# A minibinder on a Legionella DUF4189 protein

Our starting design is an 82-residue helical minibinder that sits against the strands, loops and a short helical stretch of a DUF4189 domain-containing protein from Legionella. Every structure and binding effect we discuss comes from calculation rather than experiment.

The target, possibly one domain of the full protein: MHLSKGIPALFLTLWISSPHAAIDMVVWQCNSRDLTEKNFMAYSSSEWSSMRNAMTLCKKESKRPRTCRVTREDCDALVNGQSIRPWWQCKAMDSLGYIWIGSYFRVADNAILEAKERCYSFSAVPATCFTSFFTCKKLGPF

The starting binder: HMNVSPAQLRRLATNLLRMIAGDDPDLRAALEEAEGLSDVEAARVALEATRRVVDENPGEDPLFEAYVRKLERALERIEAAQ

In silico complex, binder last:
């Protein structure tokens, strides 16, 4: 797995001008997908609007716009830029001992299935692929 | 029932442990201990650590537990032949 680019630098600014009440900034982030598994991320002040914006972006930019979809499970609320729901990443192994690491999902069962699917796609012995909830890592608050 | 060499068993057992270890310091320590051991001893250390996880979470994943037992039986057969 490659470290993603664009990791925001931590800026500890002394912007003392505002002892502003720690009003939490809540924004919704949703991802839509097309059949090619490309993600189209959008933001809004509400879950519904964020879903609509993500779908609109997918239909505008996708090469397969009729396959665009988004569900509420593709959405997260960010409080001051931090996710309030966990992400799940799971792993799979074949009988030769090779390990495949899956992507991050909002639902653990989807992370499990995707890890197994990666093993199935790339293993020399795909029929032997297995995974387990024990392989799963929970990322994020809560 | 599983026919594996000691080297294959070590690979399977240590990679199985690596899959579930995450950042757990005790499981990571078992992985490091296994690196310095013979194939049979490394497999034993890895499977004992994995067994602790299974025993701490009984019934959570019966298929995973069955796989661990299969590897444990393979280890027993190899050890009996030595």
């Amino acid at each position: 797995m490659h470290l993603s680019k664009g990791i925001p630098a931590l800026f500890l600014t002394l912007w003392i001008s505002s002892p502003h009440a720690a009003i939490d900034m809540v924004v919704w982030q949703c991802n839509s997908r097309d059949l090619t598994e490309k993600n189209f991320m959008a933001y809004s002040s509400s879950e519904w609007s964020s879903m609509r914006n993500a779908m609109t972006l997918c239909k505008k930019e996708s090469k397969r716009p009729r396959t665009c979809r988004v569900t509420r499970e593709d959405c997260d609320a960010l409080v001051n830029g931090q996710s309030i729901r966990p992400w799940w990443q799971c792993k799979a192994m074949d009988s030769l001992g090779y390990i495949w690491i899956g992507s991050y999902f909002r639902v653990a069962d989807n992370a499990i299935l995707e890890a197994k699917e990666r093993c199935y796609s790339f293993s020399a012995v795909p029929a032997t692929c297995f995974t387990s909830f024990f392989t799963c890592k929970k990322l994020g608050p809560f | 029932h599983m026919n594996v060499s000691p080297a294959q068993l070590r690979r399977l057992a240590t990679n199985l442990l690596r899959m579930i270890a995450g950042d757990d310091p005790d499981l990571r320590a078992a992985l490091e201990e296994a690196e310095g051991l013979s194939d049979v001893e490394a497999a034993r250390v890895a499977l004992e650590a994995t067994r602790r996880v299974v025993d701490e979470n009984p019934g959570e994943d019966p298929l995973f537990e069955a796989y661990v037992r299969k590897l444990e039986r393979a280890l027993e057969r190899i050890e009996a032949a030595q």

The binder's first helix lies along the target's strands. Its Arg11 and Asn15 hydrogen-bond to the backbone of target Leu96 and Gly97, while its Leu16 and Met19 meet target Met93 and Phe130. Nearby, binder Ile20, Val53, Asn57, Glu60, Asp61 and Phe64 gather around target Phe134. Each mutation we make is in the binder, on top of the running best.

## Met19Phe, Asp23Ser and Phe64Met

Our first mutant combines Met19Phe, Asp23Ser and Phe64Met, and it is predicted to destabilize the complex. Met19 normally spreads across target Lys91, Ala92, Met93, Ile99, Phe130 and Thr135, and a rigid ring may fit there less easily. But Phe64 also gives up its ring beside target Phe134, and with no reliable pose we cannot divide the blame. We keep the starting design.

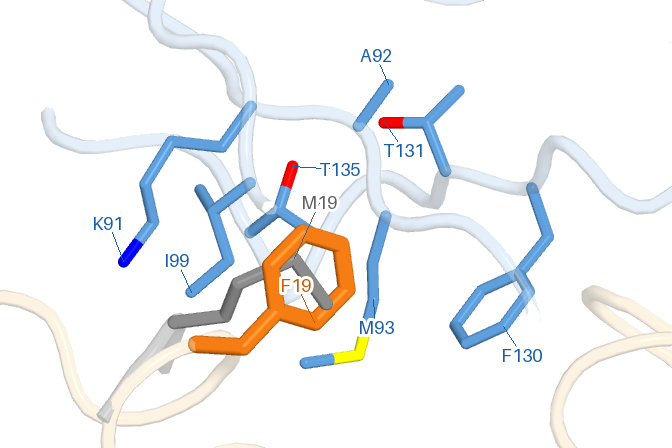
Met19Phe near target Lys91, Met93, Ile99 and Phe130, with the old side chain gray, the new one orange and the target's residues blue. The close-ups each come from a single predicted structure, whose polar contacts are dashed; the text counts only contacts that most of the models share.

## Asn57Phe

Asn57Phe alone is a predicted loss. The asparagine sits in a binder loop, touching target Phe134. A second ring might seem a natural partner, yet the mutant's placement becomes uncertain, perhaps because the loop has no room for it.

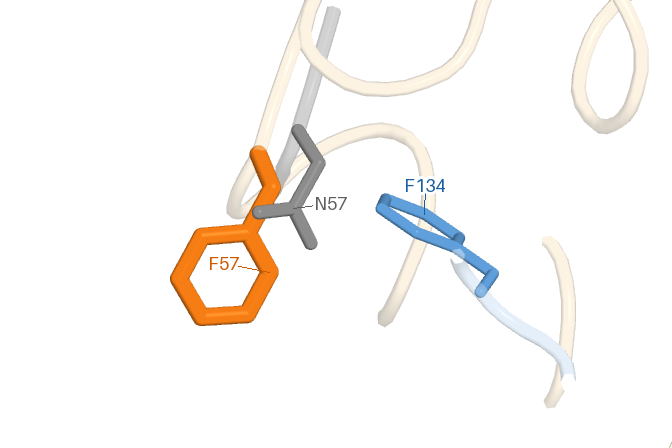
Asn57Phe beside target Phe134.

## Asn15Gln

With Asn15Gln we get a predicted gain. Glutamine keeps the hydrogen bond to the target's Gly97 backbone and the contact with Ile99, and now also rests against Gly97. Binder Arg18 reaches Ile99 too. The extra methylene probably lets the same amide lie more snugly along the strand. This becomes the running best.

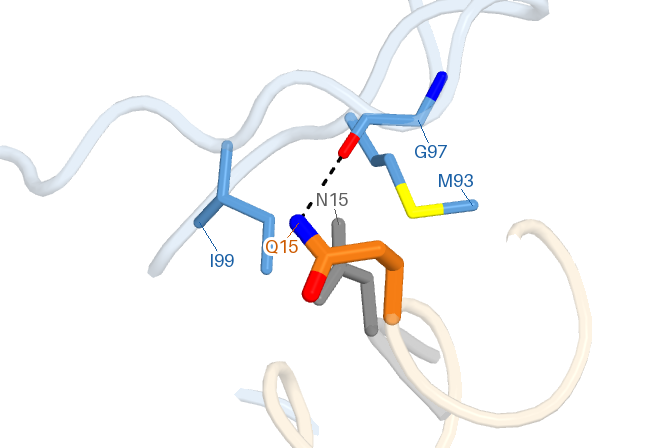
Asn15Gln with target Met93, Gly97 and Ile99.

## Gln15Leu, Leu16Ile and Met19Tyr

Together, Gln15Leu, Leu16Ile and Met19Tyr are predicted to destabilize the complex severely. No dependable pose emerges, but we know leucine cannot make glutamine's side-chain hydrogen bond to target Gly97. The other mutations reshape the hydrophobic surface facing target Met93 and Phe130, so any of them could contribute.

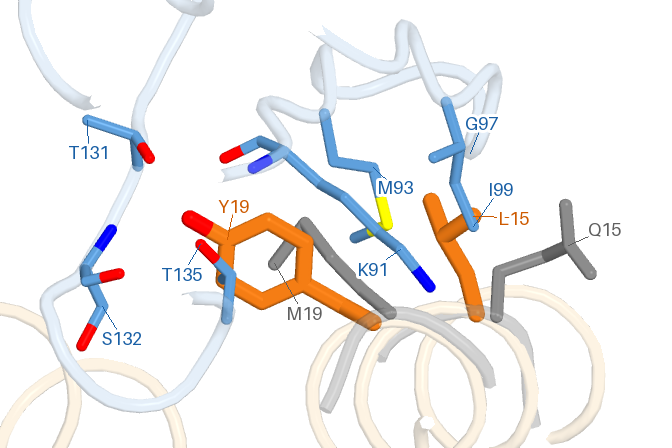
Met19Tyr and Gln15Leu, laid onto the earlier pose, near target Lys91, Met93, Gly97 and Ile99.

## Arg11Lys, Val54Lys and Asp61His

Arg11Lys, Val54Lys and Asp61His bring a large predicted loss, leaving the binding mode unresolved. Arg11 was hydrogen-bonding to the target's Leu96 backbone, and Asp61 to target Ser132. Their replacements may not reproduce that geometry. Val54 had no regular target contact, though a lysine there could disturb the binder's third helix.

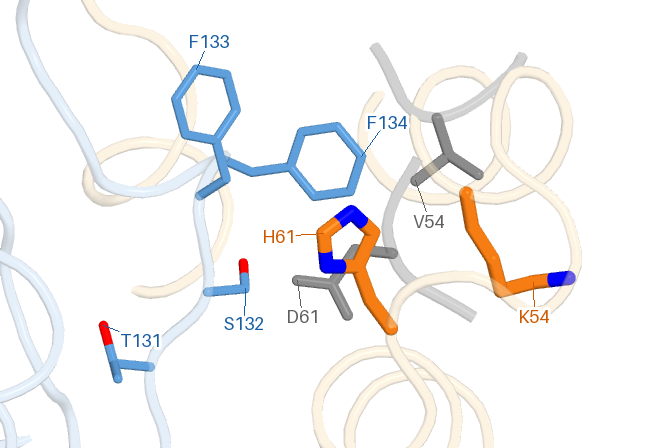
Asp61His and Val54Lys with target Ser132, Phe133 and Phe134.

## Ile20Val, Val53Leu and Asp61Ile

The mutant with Ile20Val, Val53Leu and Asp61Ile is predicted to destabilize the complex greatly. All three original residues touch target Phe134. We have no trustworthy pose to inspect, but isoleucine lacks the carboxylate that engaged target Ser132, and the other swaps may spoil the fit around the ring.

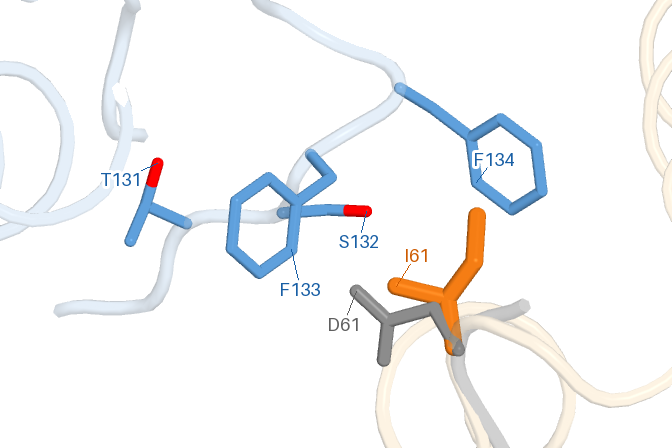
Asp61Ile, laid onto the earlier pose, beside target Ser132, Phe133 and Phe134.

## Arg18Gln, Phe64Tyr and Tyr67Leu

For Arg18Gln, Phe64Tyr and Tyr67Leu, the predicted loss is large. Arg18 was touching target Ile99, while the fourth helix offered Phe64 to target Phe134 and Tyr67 to target Phe130. Adding a hydroxyl to one ring and removing the other could upset that aromatic cluster, although the pose is too uncertain to tell.

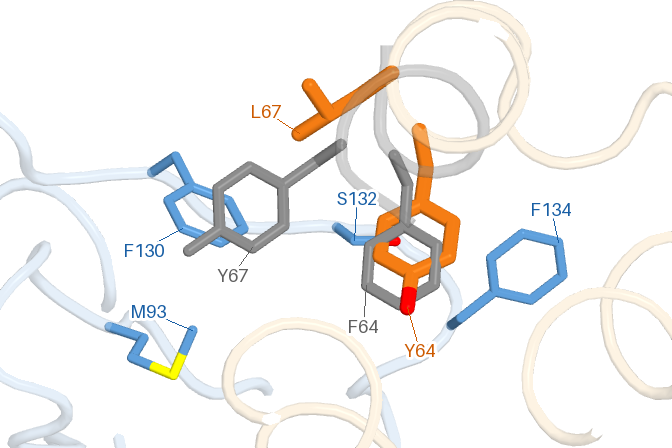
Phe64Tyr and Tyr67Leu near target Met93, Phe130, Ser132 and Phe134.

## Ala29Asp, Thr50Asp and Glu60Lys

Ala29Asp, Thr50Asp and Glu60Lys are together predicted to stabilize the complex. Positions 29 and 50 make no lasting target contact before or after, and Lys60 leans on target Phe134 as the glutamate did. Elsewhere, binder Asp61 gains a hydrogen bond to the target's Phe133 backbone and Tyr67 reaches target Met93, while Met19 lets go of target Phe130. Lysine might suit an aromatic neighbor better, but nothing isolates its effect. All three mutations enter the running best.

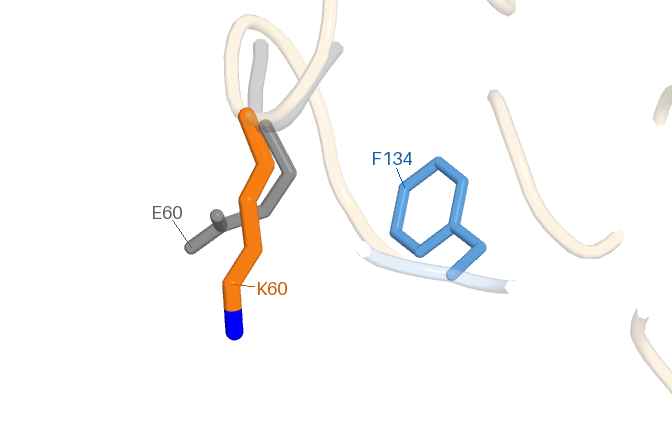
Glu60Lys beside target Phe134.

## Phe64Asn

Phe64Asn on its own gives a large predicted loss. In the running best, this ring touches target Phe130, Ser132 and Phe134. With asparagine the binder finds no settled position, which suggests that a small amide cannot replace the ring's broad nonpolar surface.

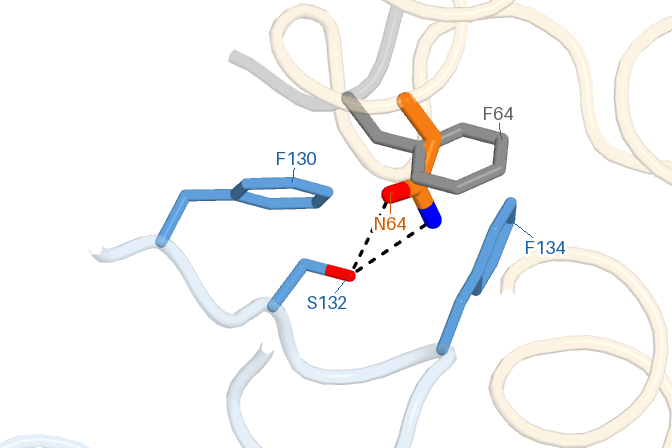
Phe64Asn with target Phe130, Ser132 and Phe134.

## Arg11Gly, Leu16Tyr and Met19Pro

Arg11Gly, Leu16Tyr and Met19Pro are predicted to destabilize the complex sharply, and no convincing pose remains. Glycine removes the side chain that reached target Leu96, and tyrosine adds bulk against target Met93 and Phe130. Proline sacrifices methionine's wide contact and, like glycine, may unsettle the first helix.

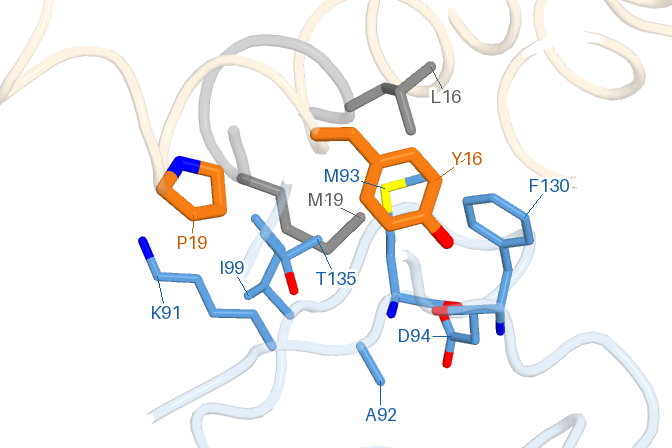
Leu16Tyr and Met19Pro, laid onto the earlier pose, near target Lys91, Met93, Ile99 and Phe130.

## Arg18Ser, Asn57Glu and Tyr67Phe

Combining Arg18Ser, Asn57Glu and Tyr67Phe yields a predicted loss. Position 18 only grazes the target either way, Glu57 still touches target Phe134, and Phe67 still meets target Met93 and Phe130. Binder Phe64 loses target Phe130 as Met19 regains it. These contacts offer no clear explanation.

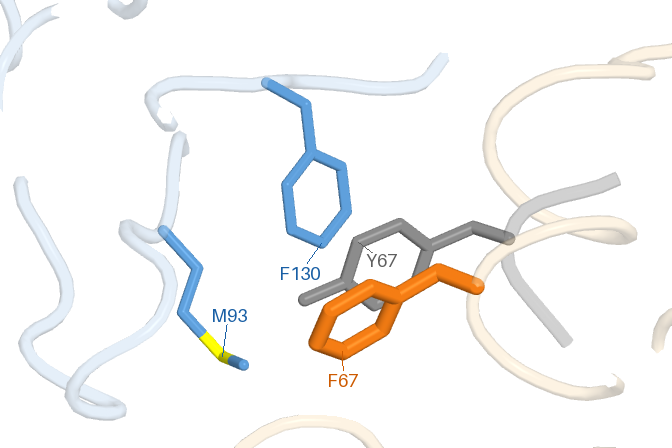
Tyr67Phe with target Met93 and Phe130.

## Leu16Lys

The single mutation Leu16Lys is predicted to destabilize the complex strongly. Leucine sits against target Met93 and Phe130, both nonpolar. Lysine leaves the binder without a well-defined pose, probably because burying a charge there is costly.

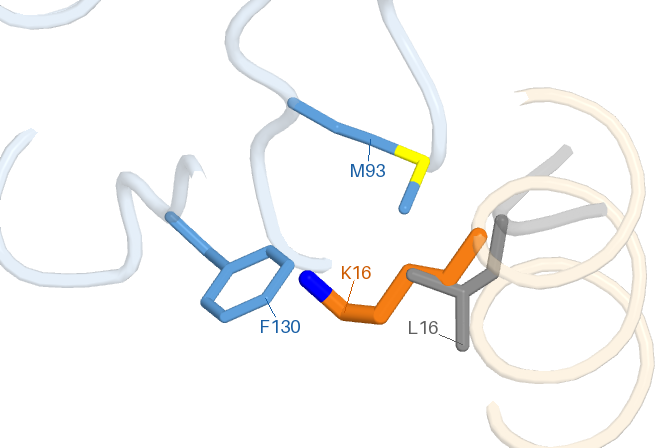
Leu16Lys beside target Met93 and Phe130.

## Asp55Glu

Asp55Glu produces a predicted gain, although neither residue holds a contact with the target. Elsewhere, binder Met19 gains a backbone hydrogen bond to target Lys91, Arg11 meets target Gly97, and Asp61 settles against target Ser132. Binder Ile20 and Phe64 lose target Thr135 and Ser132, respectively. Glutamate generally favors helices more than aspartate, so it may act indirectly by steadying the third helix. We carry it forward.

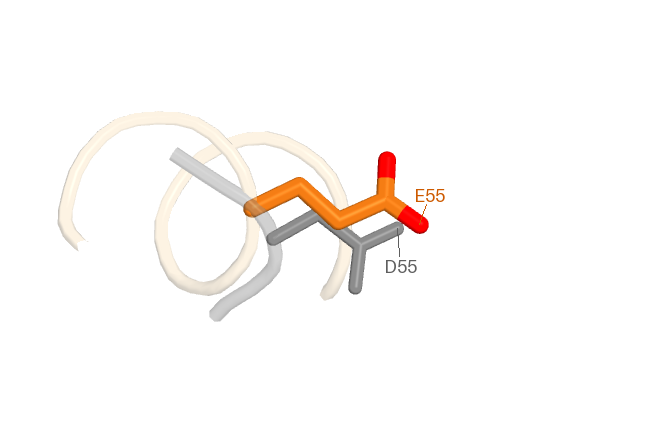
Asp55Glu, with no target residue close enough to be drawn.

## Asn57Gly

From Asn57Gly comes a large predicted loss. Position 57 no longer touches target Phe134, and neither does Lys60, while Asp61 fits less closely against target Ser132 and Phe133. Binder Ile20 and Phe64 recover their earlier contacts, apparently without compensating. Since phenylalanine also fared worse here, asparagine's particular size and shape may help organize this loop.

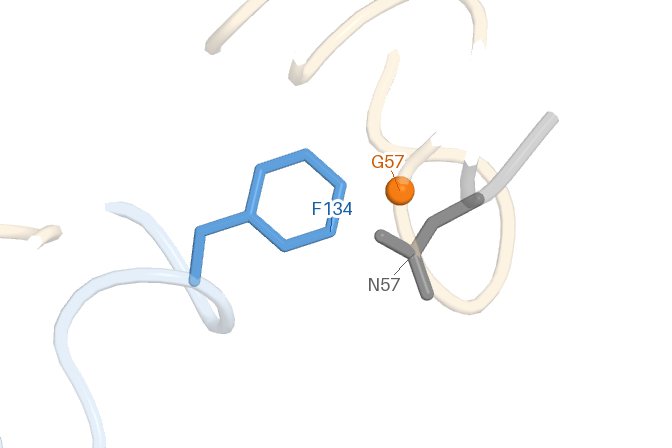
Asn57Gly beside target Phe134.

## Asn57Gln, Asp61Ala and Phe64Asp

Asn57Gln, Asp61Ala and Phe64Asp add up to a large predicted loss, with no credible pose. Asp61 was hydrogen-bonding to target Ser132 and the backbone of Phe133 and Phe134, which alanine's side chain cannot do. Phe64Asp also places a charge beside target Phe134, and position 57 has already proved sensitive.

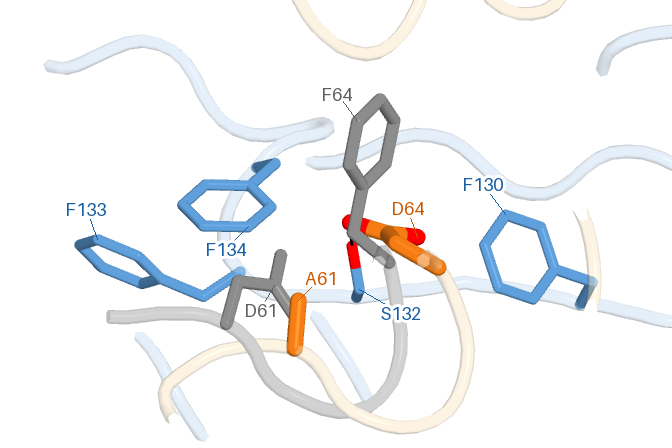
Phe64Asp and Asp61Ala near target Phe130, Ser132, Phe133 and Phe134.

## Leu12Ser, Met19Leu and Ile20Leu

Leu12Ser, Met19Leu and Ile20Leu are predicted to destabilize the complex substantially. Leu19 keeps methionine's partners, and Leu20 adds target Thr135. However, Ser12 loses leucine's contact with target Ser95, and binder Arg11 and Gln15 lose their hydrogen bonds to the target backbone. That end of the helix seems to loosen, though we cannot single out one mutation.

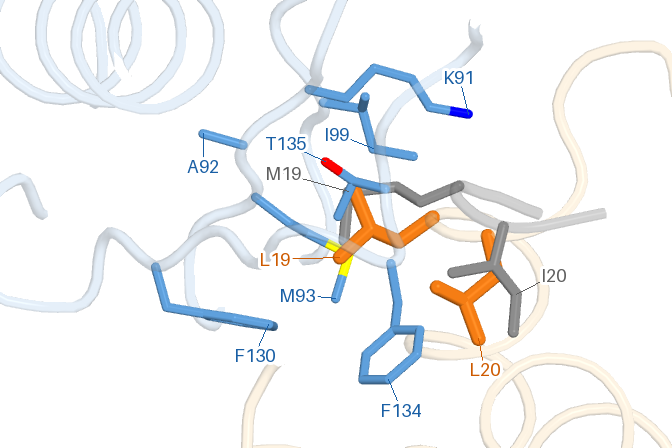
Met19Leu and Ile20Leu near target Met93, Phe130, Phe134 and Thr135.

## What this target wants

The best design overall carries Asn15Gln, Ala29Asp, Thr50Asp, Asp55Glu and Glu60Lys. It shows a large predicted gain over the start, with a confidently modelled interface.

Its sequence: HMNVSPAQLRRLATQLLRMIAGDDPDLRDALEEAEGLSDVEAARVALEADRRVVEENPGKDPLFEAYVRKLERALERIEAAQ

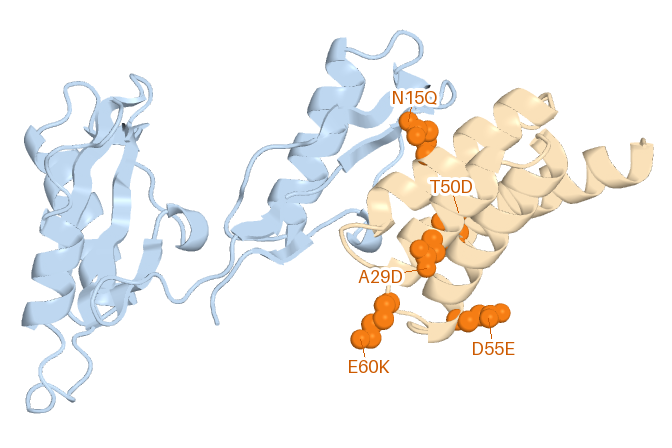
The final complex, with the target pale blue, the binder pale orange and side chains that differ from the start as orange spheres.

Along the binder's first helix, the predictions favor Arg11 and Gln15 as hydrogen-bond donors to the target's Leu96 and Gly97 backbone, with Leu12 against target Ser95. Against target Met93 and Phe130 they favor nonpolar Leu16 and flexible Met19, joined by aromatic Tyr67.

Around target Phe134, they favor hydrophobic Ile20, Val53 and Phe64, along with Asn57 and Lys60 in the binder's loop. Asp61 supplies a carboxylate for target Ser132 and the neighboring backbone.

The clearest things to avoid are a charge at binder position 16, a small polar residue at 64, and glycine or a bulky ring at 57. Support for most other preferences comes from combined mutations and is less certain. The predicted gains preserve the hydrophobic center and adjust the residues around it, including some that lie outside the interface.